The surface covered by this binder is a patch of helices and flanking loops, with threonine, alanine, leucine and aromatic side chains among charged and polar ones. It belongs to an integrase SAM-like N-terminal domain-containing protein from the Terrabacteria group, and the binder is a helical minibinder of 73 residues.

Target sequence: MDLEQLYRKWLVNWQPKHANVNFKKNSWQETTLLAYMNVIKNVVNDLKIEDPSIKQNLFDYSDPKKYTIAYHKIINHSNFKSLQYYPLAKKSLKRYLDFLYDLK

Starting binder: DSPEERARKRRLVRIARRAFLLGRRILEEFGGLLSPEAIERTRALIRAAMRIIVKYAKYSDDPNDAYQESEDQ

The predicted pose of the binder on its target:
Amino acid sequence: MDLEQLYRKWLVNWQPKHANVNFKKNSWQETTLLAYMNVIKNVVNDLKIEDPSIKQNLFDYSDPKKYTIAYHKIINHSNFKSLQYYPLAKKSLKRYLDFLYDLK
Amino acid sequence: DSPEERARKRRLVRIARRAFLLGRRILEEFGGLLSPEAIERTRALIRAAMRIIVKYAKYSDDPNDAYQESEDQ
């Protein structure tokens, strides 16, 4: 099972839980999808996190409960808001959490 | 923003998307041939491109780029 490609497919069909007049279903640009995926693959490296309890590639998380622990450590990291792509990072990490729970 | 400023920002987003795609392609196809320094410079290019895409998302030709503007959503 390749979670990276499954996440990509899941993102294509994602809808916000609250109404958002700017959101248009199924109109993703490829670069937008790839940017979301790039966050999951690289954010731990970009923050230079060396915590051995956090997997370097977040696509290696398949258990949503284990990911949730790592997720909270990442978003509360002192440099998280200093990421050059911070608003995207926050969105992508939360969507990966939702994705893992949807896999069941 | 004036029409000229909007056009310039739209061009910047377009350039940033190309740089992002190029950086990812370099790592995916040639990463094993690159020095650690070249890998890190390519990752820095990707991060800088992502910054521009996020910063100017509302000037993007992609409707879903505009949706990425806020964490409150």
């Amino acid at each position: 099972m390749d979670l990276e490609q499954l996440y990509r497919k899941w993102l294509v069909n994602w809808q916000p839980k609250h109404a958002n007049v700017n959101f248009k279903k199924n109109s993703w640009q490829e670069t937008t999808l790839l940017a979301y995926m790039n966050v999951i693959k690289n954010v731990v490296n970009d923050l230079k996190i060396e915590d051995p309890s956090i997997k370097q590639n977040l696509f290696d998380y398949s258990d949503p409960k284990k990911y949730t622990i790592a997720y909270h450590k990442i978003i509360n990291h002192s440099n998280f808001k200093s990421l050059q792509y911070y608003p995207l990072a926050k969105k992508s990490l939360k969507r990966y959490l939702d994705f893992l729970y949807d896999l069941k | 923003d004036s029409p000229e400023e909007r056009a310039r920002k739209r061009r910047l987003v377009r350039i940033a998307r190309r740089a992002f795609l190029l950086g990812r392609r370099i790592l995916e196809e040639f990463g094993g041939l690159l020095s650690p320094e070249a890998i890190e410079r390519t990752r820095a290019l990707i991060r800088a491109a992502m910054r521009i895409i996020v910063k100017y998302a509302k000037y993007s030709d992609d409707p879903n780029d505009a949706y990425q503007e806020s964490e409150d959503q």

All structures and outcomes here are computed rather than measured, so real binding may differ. Each mutant makes one replacement in the parent, meaning the best binder so far. Residues belong to the binder unless identified as the target's.

Problem 1. A colleague expects Phe20 to Gly, in the first helix, to bind more poorly than the parent. Does the prediction agree?

Solution. Yes, predicted binding is far poorer. The phenylalanine ring lies against target Thr31, Leu34, Ala35 and Asn38, whereas the mutant cannot be placed reliably on the target. Glycine probably empties this contact and may also loosen the helix.

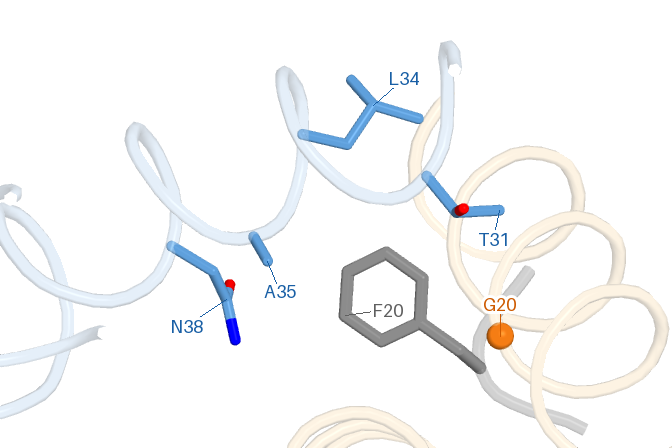
Phe20 to Gly, with the old side chain in gray, the new residue in orange and target Thr31, Leu34, Ala35 and Asn38 in blue. Throughout, dashed lines are the polar contacts of just the one model drawn; the description keeps to bonds found in a majority of the models.

Problem 2. Is the Glu69 to Asp mutant, altered in the third helix, worse at binding than the parent?

Solution. No, they are predicted to be comparable, and Glu69 stays. Either acid only grazes target Lys91, so shortening the side chain while keeping its charge seems to change little.

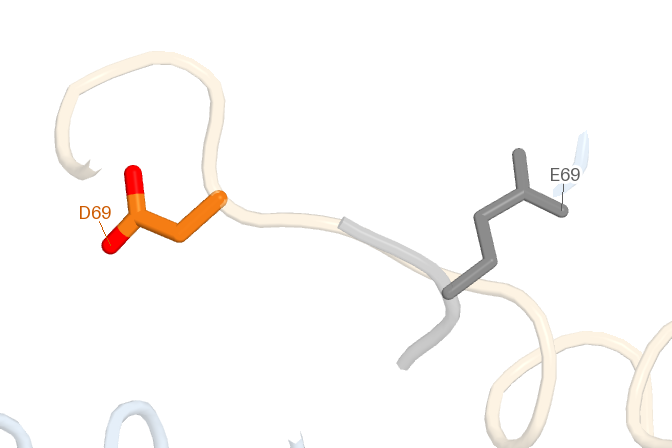
Glu69 to Asp, with the parent laid onto the mutant's pose and no target residue near enough to draw.

Problem 3. Is binding lower or higher after Asp62 to Asn, in the loop before the third helix?

Solution. Higher, by prediction, and this mutant becomes the parent. Aspartate hydrogen-bonds to target Thr32 and the backbone of target Gln29, while asparagine simply rests against Gln29. Elsewhere, Met50, Asp65 and Gln68 gain contacts with target Asn38, Gln29 and Trp28, respectively. Removing the charge may let these neighbors settle closer, outweighing the lost bonds.

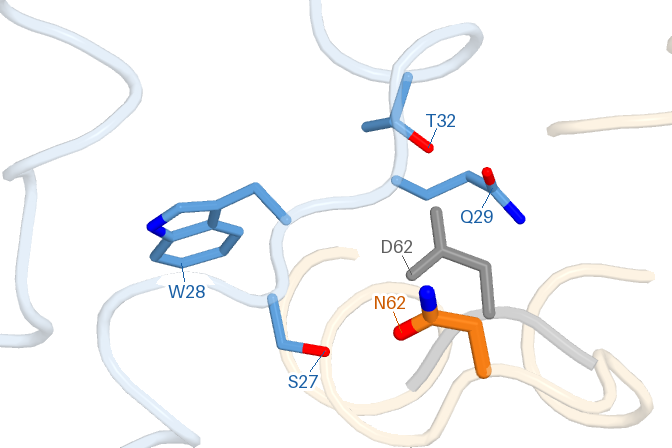
Asp62 to Asn beside target Ser27, Trp28, Gln29 and Thr32.

Problem 4. Does Val54 to Trp, in the second helix, bind less or more avidly than the parent?

Solution. About equally avidly in the prediction, so valine stays. Valine touches target Pro87 and Leu88; tryptophan keeps Leu88 and reaches target Tyr36, while Met50 trades target Ala35 for Leu88. The larger hydrophobic group apparently rearranges contacts without a net benefit.

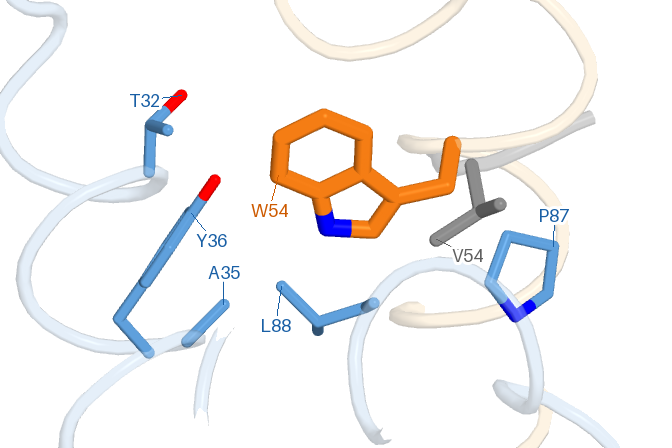
Val54 to Trp among target Ala35, Tyr36, Pro87 and Leu88.

Problem 5. Is it true, as a colleague thinks, that Ile53 to Met in the second helix weakens binding?

Solution. No, predicted binding is far stronger, and the replacement is carried forward. Isoleucine has no lasting contact with the target, but methionine reaches target Thr31, plausibly because it is longer and unbranched. Ser60 also gains a hydrogen bond to target Gln29, and backbone hydrogen bonds along the third helix rearrange, so the benefit may extend beyond the new contact.

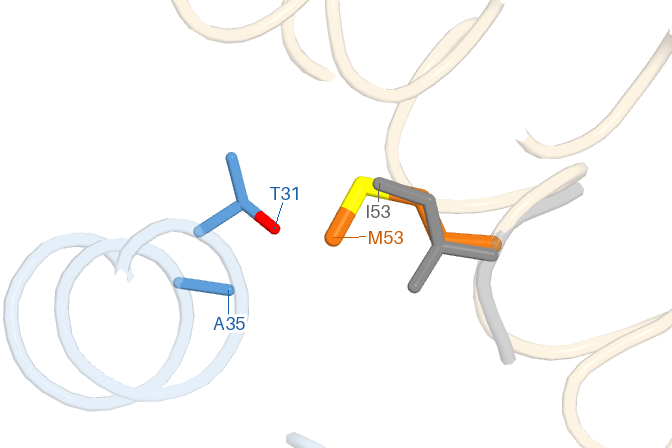
Ile53 to Met near target Thr31 and Ala35.

Problem 6. Is Arg17 to Leu, in the first helix, worse for binding?

Solution. Yes, it is predicted to be far worse. Arginine lies along target Gln29 and Thr31 and hydrogen-bonds to target Thr31 and Thr32. Leucine keeps only a nonpolar contact with Thr31, and the contacts of Met53 and Ser60 disappear too. This polar spot seems to need arginine's reach and hydrogen-bond donors.

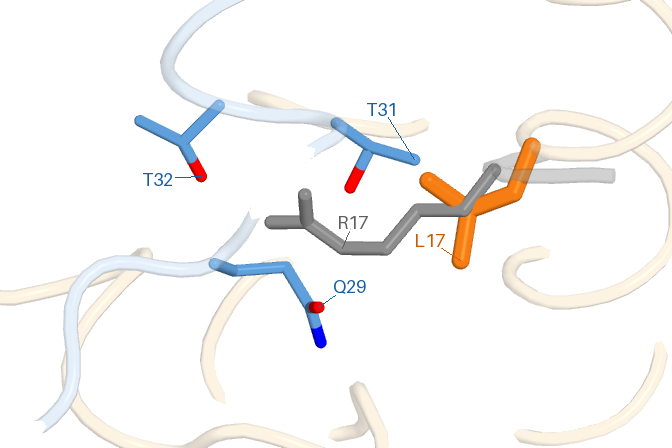
Arg17 to Leu facing target Gln29, Thr31 and Thr32.

Problem 7. Is binding lower or higher after Gln68 to Glu, in the third helix?

Solution. Predicted binding is lower. Glutamine sits against target Trp28 and Tyr36, with a backbone hydrogen bond to Tyr36 and a hydrogen bond to target Arg95. Glutamate merely brushes target Lys91, and Glu69 loses its hold as well. The shapes are nearly identical, which suggests that a charge is unwelcome beside these aromatic rings.

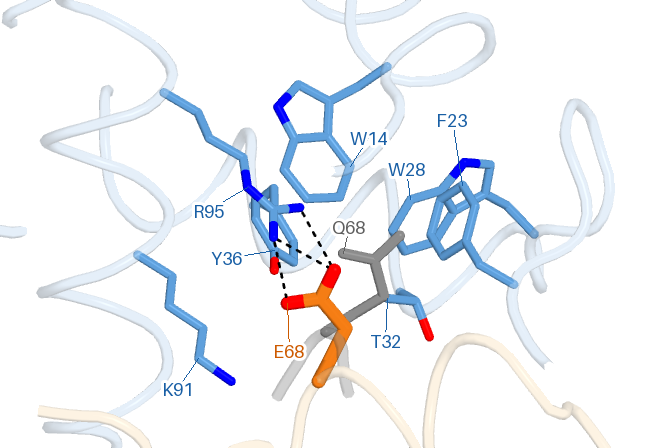
Gln68 to Glu with target Trp28, Tyr36, Lys91 and Arg95.

Problem 8. At the same position, does Gln68 to Leu bind less or more avidly than the parent?

Solution. It is expected to bind about as avidly, and glutamine stays. Leucine gives up the hydrogen bonds and target Trp28 but rests against target Thr32 and Tyr36, with gains and losses elsewhere. Taken with the glutamate result, this suggests that being uncharged matters more here than any particular bond.

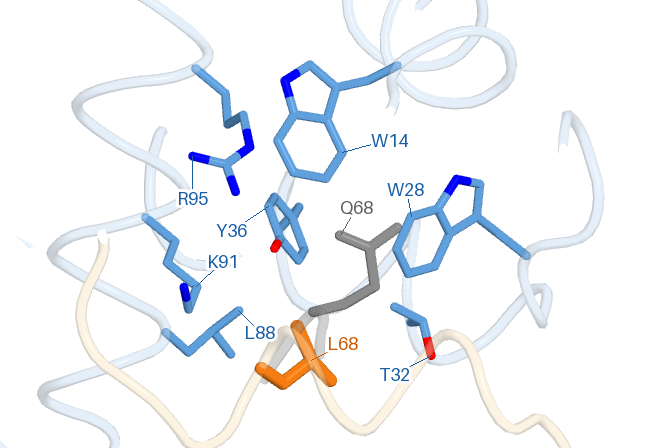
Gln68 to Leu with target Trp28, Thr32, Tyr36 and Arg95.

Problem 9. A colleague suspects that Leu21 to Ala, in the first helix, binds more poorly than the parent. Is that so?

Solution. Yes, the prediction sides with the colleague. Leucine presses against target Thr31, which alanine scarcely reaches, and hydrogen bonds from Tyr67, Gln68 and Glu69 are also lost. A methyl group is probably too small to cover this part of the target helix.

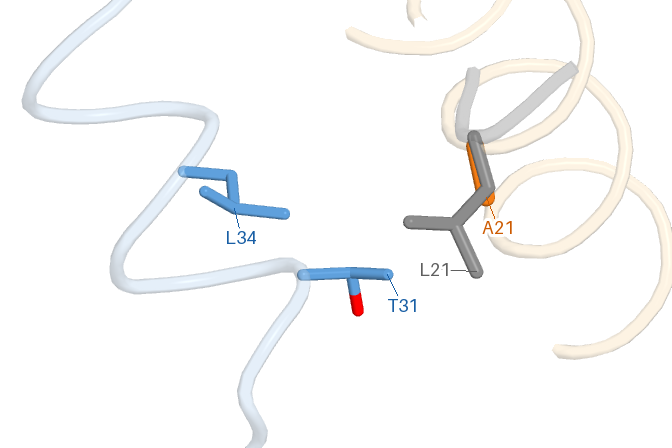
Leu21 to Ala next to target Thr31 and Leu34.

Problem 10. Is the Arg47 to Tyr mutant, altered in the second helix, worse at binding than the parent?

Solution. Yes, far worse as modelled. Arginine forms a salt bridge with target Asp46 and leans on target Tyr85. Tyrosine touches both, adds target Gln84 and substitutes a hydrogen bond for the salt bridge, while distant hydrogen bonds break or move. Either the lost charge or the bulky ring could be responsible; this mutant cannot separate them.

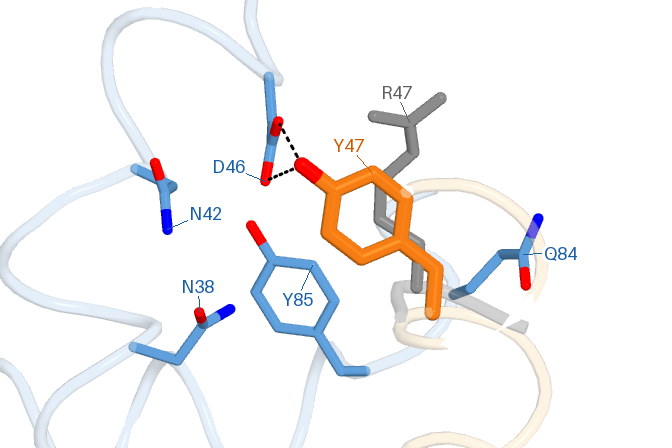
Arg47 to Tyr near target Asp46, Gln84 and Tyr85.

Problem 11. Is binding lower or higher after Val54 to Lys?

Solution. Much lower, according to the prediction. In this parent valine nestles against target Tyr85, Pro87 and Leu88, and with lysine no dependable bound arrangement emerges. Since tryptophan is tolerated here, size is an unlikely cause. The cost of burying a charge on a hydrophobic patch fits both results.

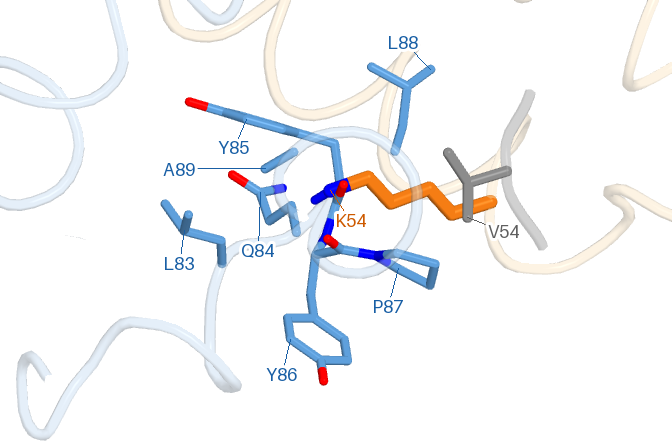
Val54 to Lys, laid onto the parent's pose, near target Tyr85, Pro87 and Leu88.

Problem 12. Does Ser70 to Phe, in the loop after the third helix, bind less or more avidly than the parent?

Solution. Far less avidly, by prediction. Serine has a backbone hydrogen bond with target Lys91, whereas phenylalanine finds no stable partner, and Asn64 and Tyr67 lose contacts too. The large ring may be incompatible with the path this stretch of chain takes across the target.

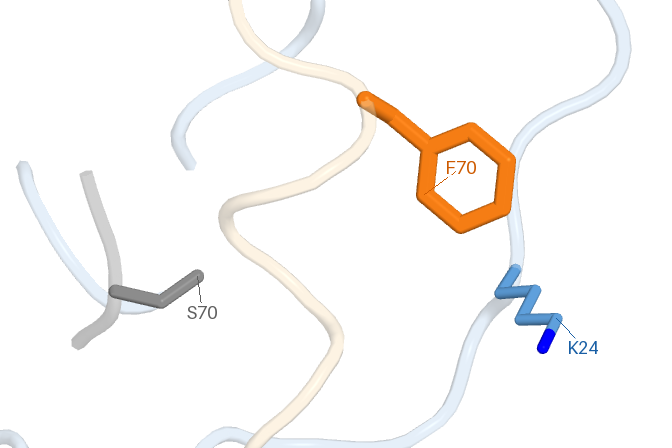
Ser70 to Phe with target Lys24, the parent laid onto the mutant's pose.

Problem 13. Does Glu69 to Pro weaken binding, as a colleague believes?

Solution. Yes, computed binding is weaker. In the current parent, Glu69 hydrogen-bonds to target Thr32 and lies against both it and target Leu88. Proline holds neither, and Tyr67 and Gln68 lose contact with target Phe23 and Trp28, respectively. Lacking a backbone amide hydrogen, proline probably distorts the third helix.

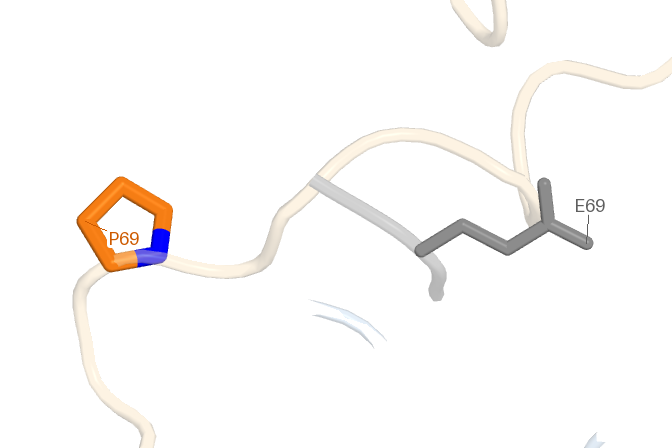
Glu69 to Pro, with the parent laid onto the mutant's pose and no target residue within drawing distance.

Problem 14. Is Asp72 to Ser, in the binder's tail, worse for binding?

Solution. Yes, it is predicted to be worse. Aspartate only skims target Lys91 and serine only skims target Lys90, so direct contacts explain little, although Glu69 also loses target Thr32. A loose attraction between the acid and these lysines may help position the tail.

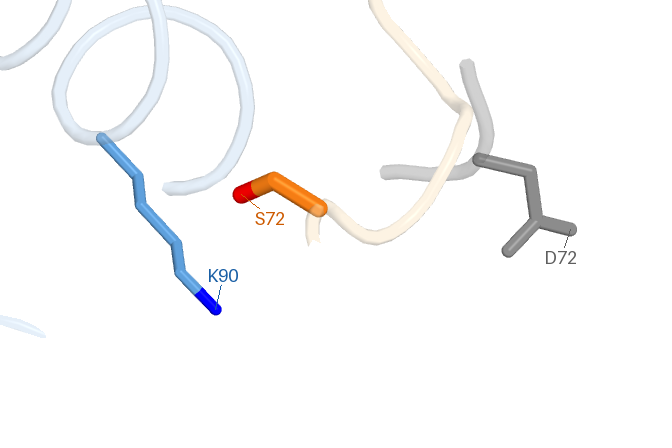
Asp72 to Ser near target Lys90, the parent laid onto the mutant's pose.

Problem 15. Is binding lower or higher after the loop replacement Asn62 to Glu?

Solution. Lower, as modelled. Both residues touch target Gln29, but glutamate lacks the hydrogen bond that asparagine now makes to the backbone of target Ser27. The binder shifts, and Arg17 loses its bonds to target Thr31 and Thr32. Both acids trail asparagine here, suggesting that negative charge suits this loop position poorly.

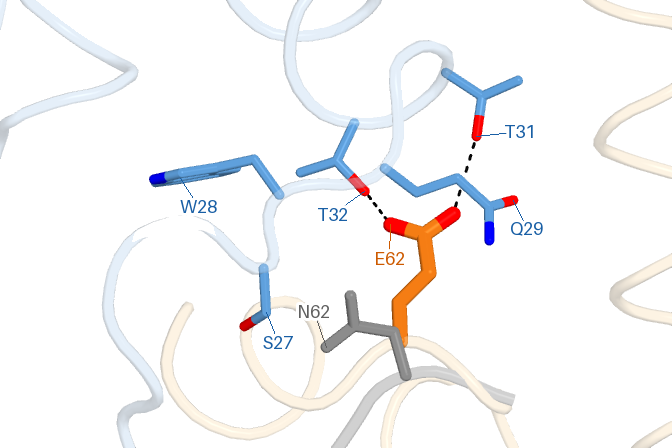
Asn62 to Glu beside target Ser27, Gln29, Thr31 and Thr32.

Problem 16. Does Met50 to Ala, in the second helix, bind less or more avidly than the parent?

Solution. It is predicted to bind far less avidly. Methionine spans target Ala35 and Tyr85, and the alanine mutant has no convincing placement on the target. Trimming the side chain likely leaves a gap where the binder bridges separate segments of the target.

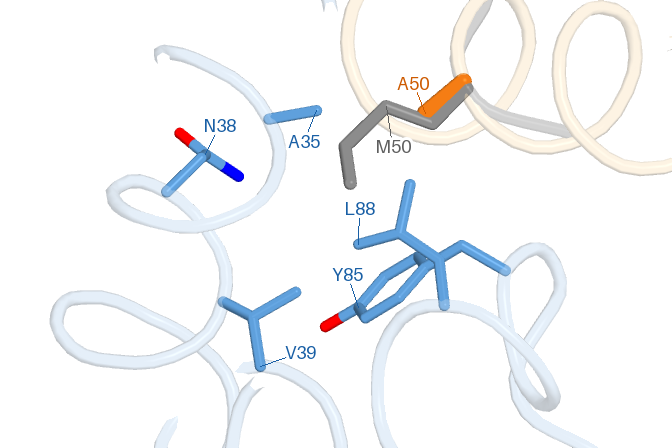
Met50 to Ala, laid onto the parent's pose, among target Ala35, Asn38, Tyr85 and Leu88.

Problem 17. A colleague thinks Glu69 to Leu binds more poorly than the parent. Is that true?

Solution. No, it is predicted to bind far more strongly and becomes the parent. Leucine keeps the contacts with target Thr32 and Leu88, though not the hydrogen bond. Asp65, Tyr67 and Gln68 gain contacts with target Thr32, Val21 and Phe23, respectively. Leucine probably avoids the cost of stripping water from an acid and, unlike proline, supports the helix.

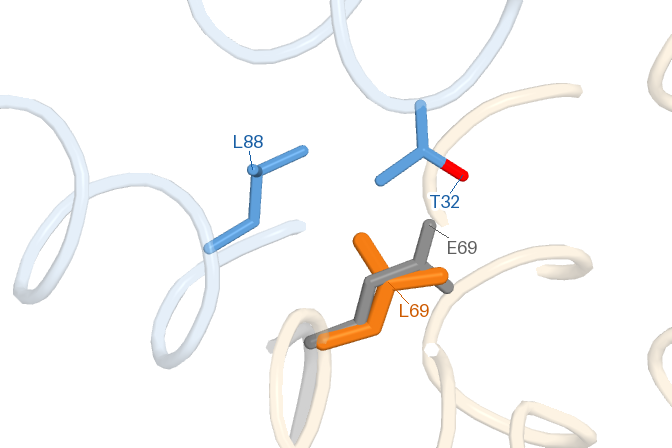
Glu69 to Leu against target Thr32 and Leu88.

Problem 18. Is the Arg47 to Asn mutant worse at binding than the parent?

Solution. No, predicted binding is comparable, and arginine stays. Asparagine exchanges the salt bridge with target Asp46 for a hydrogen bond and still touches target Tyr85. The charge therefore looks dispensable in this parent, which points to bulk or shape as the trouble with tyrosine.

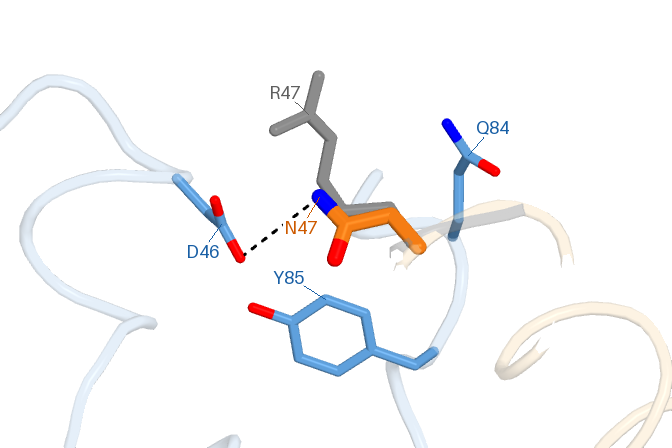
Arg47 to Asn near target Asp46, Gln84 and Tyr85.

Problem 19. Is binding lower or higher after Arg43 to Gln, in the second helix?

Solution. Neither; it is predicted to be essentially the same, and the parent stands. Both side chains make only glancing contact with target Asn45, as befits a position on the rim. The loss of the contacts from Tyr67 to target Val21 and from Gln68 to target Phe23 has no evident cost.

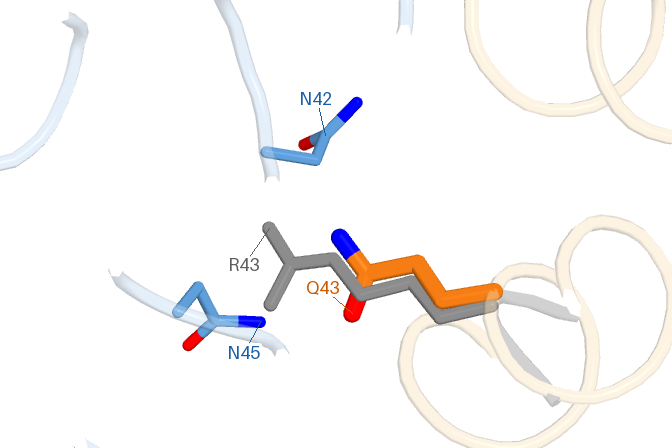
Arg43 to Gln near target Asn42 and Asn45.

The best design of the series combines Asp62 to Asn, Ile53 to Met and Glu69 to Leu. It is predicted to bind far better than the starting binder, and its interface is modelled with confidence.

Final binder: DSPEERARKRRLVRIARRAFLLGRRILEEFGGLLSPEAIERTRALIRAAMRIMVKYAKYSDNPNDAYQLSEDQ

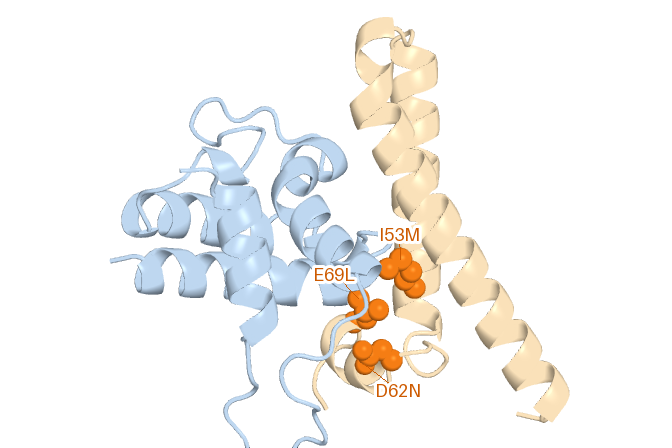
The final complex, with the target in pale blue, the binder in pale orange and the side chains that differ from the start as orange spheres.

Against this target, the predictions favor a hydrophobic center. Phe20, Leu21, Met50 and Met53 cover the target helix from Thr31 to Asn38, while Met50, Val54 and Leu69 extend the cover to target Tyr85, Pro87 and Leu88. These positions appear to want substantial nonpolar side chains, with room for a large ring at 54. Around them, the predictions favor a long hydrogen-bond donor at 17, a neutral amide at 62, an uncharged residue at 68, arginine or asparagine at 47, a small serine at 70 and an acid at 72 near the target's lysines.

They argue against shrinking positions 20, 21 or 50, placing lysine at 54 or an acid at 62 or 68, adding aromatic bulk at 47 or 70, and putting proline into the helix at 69.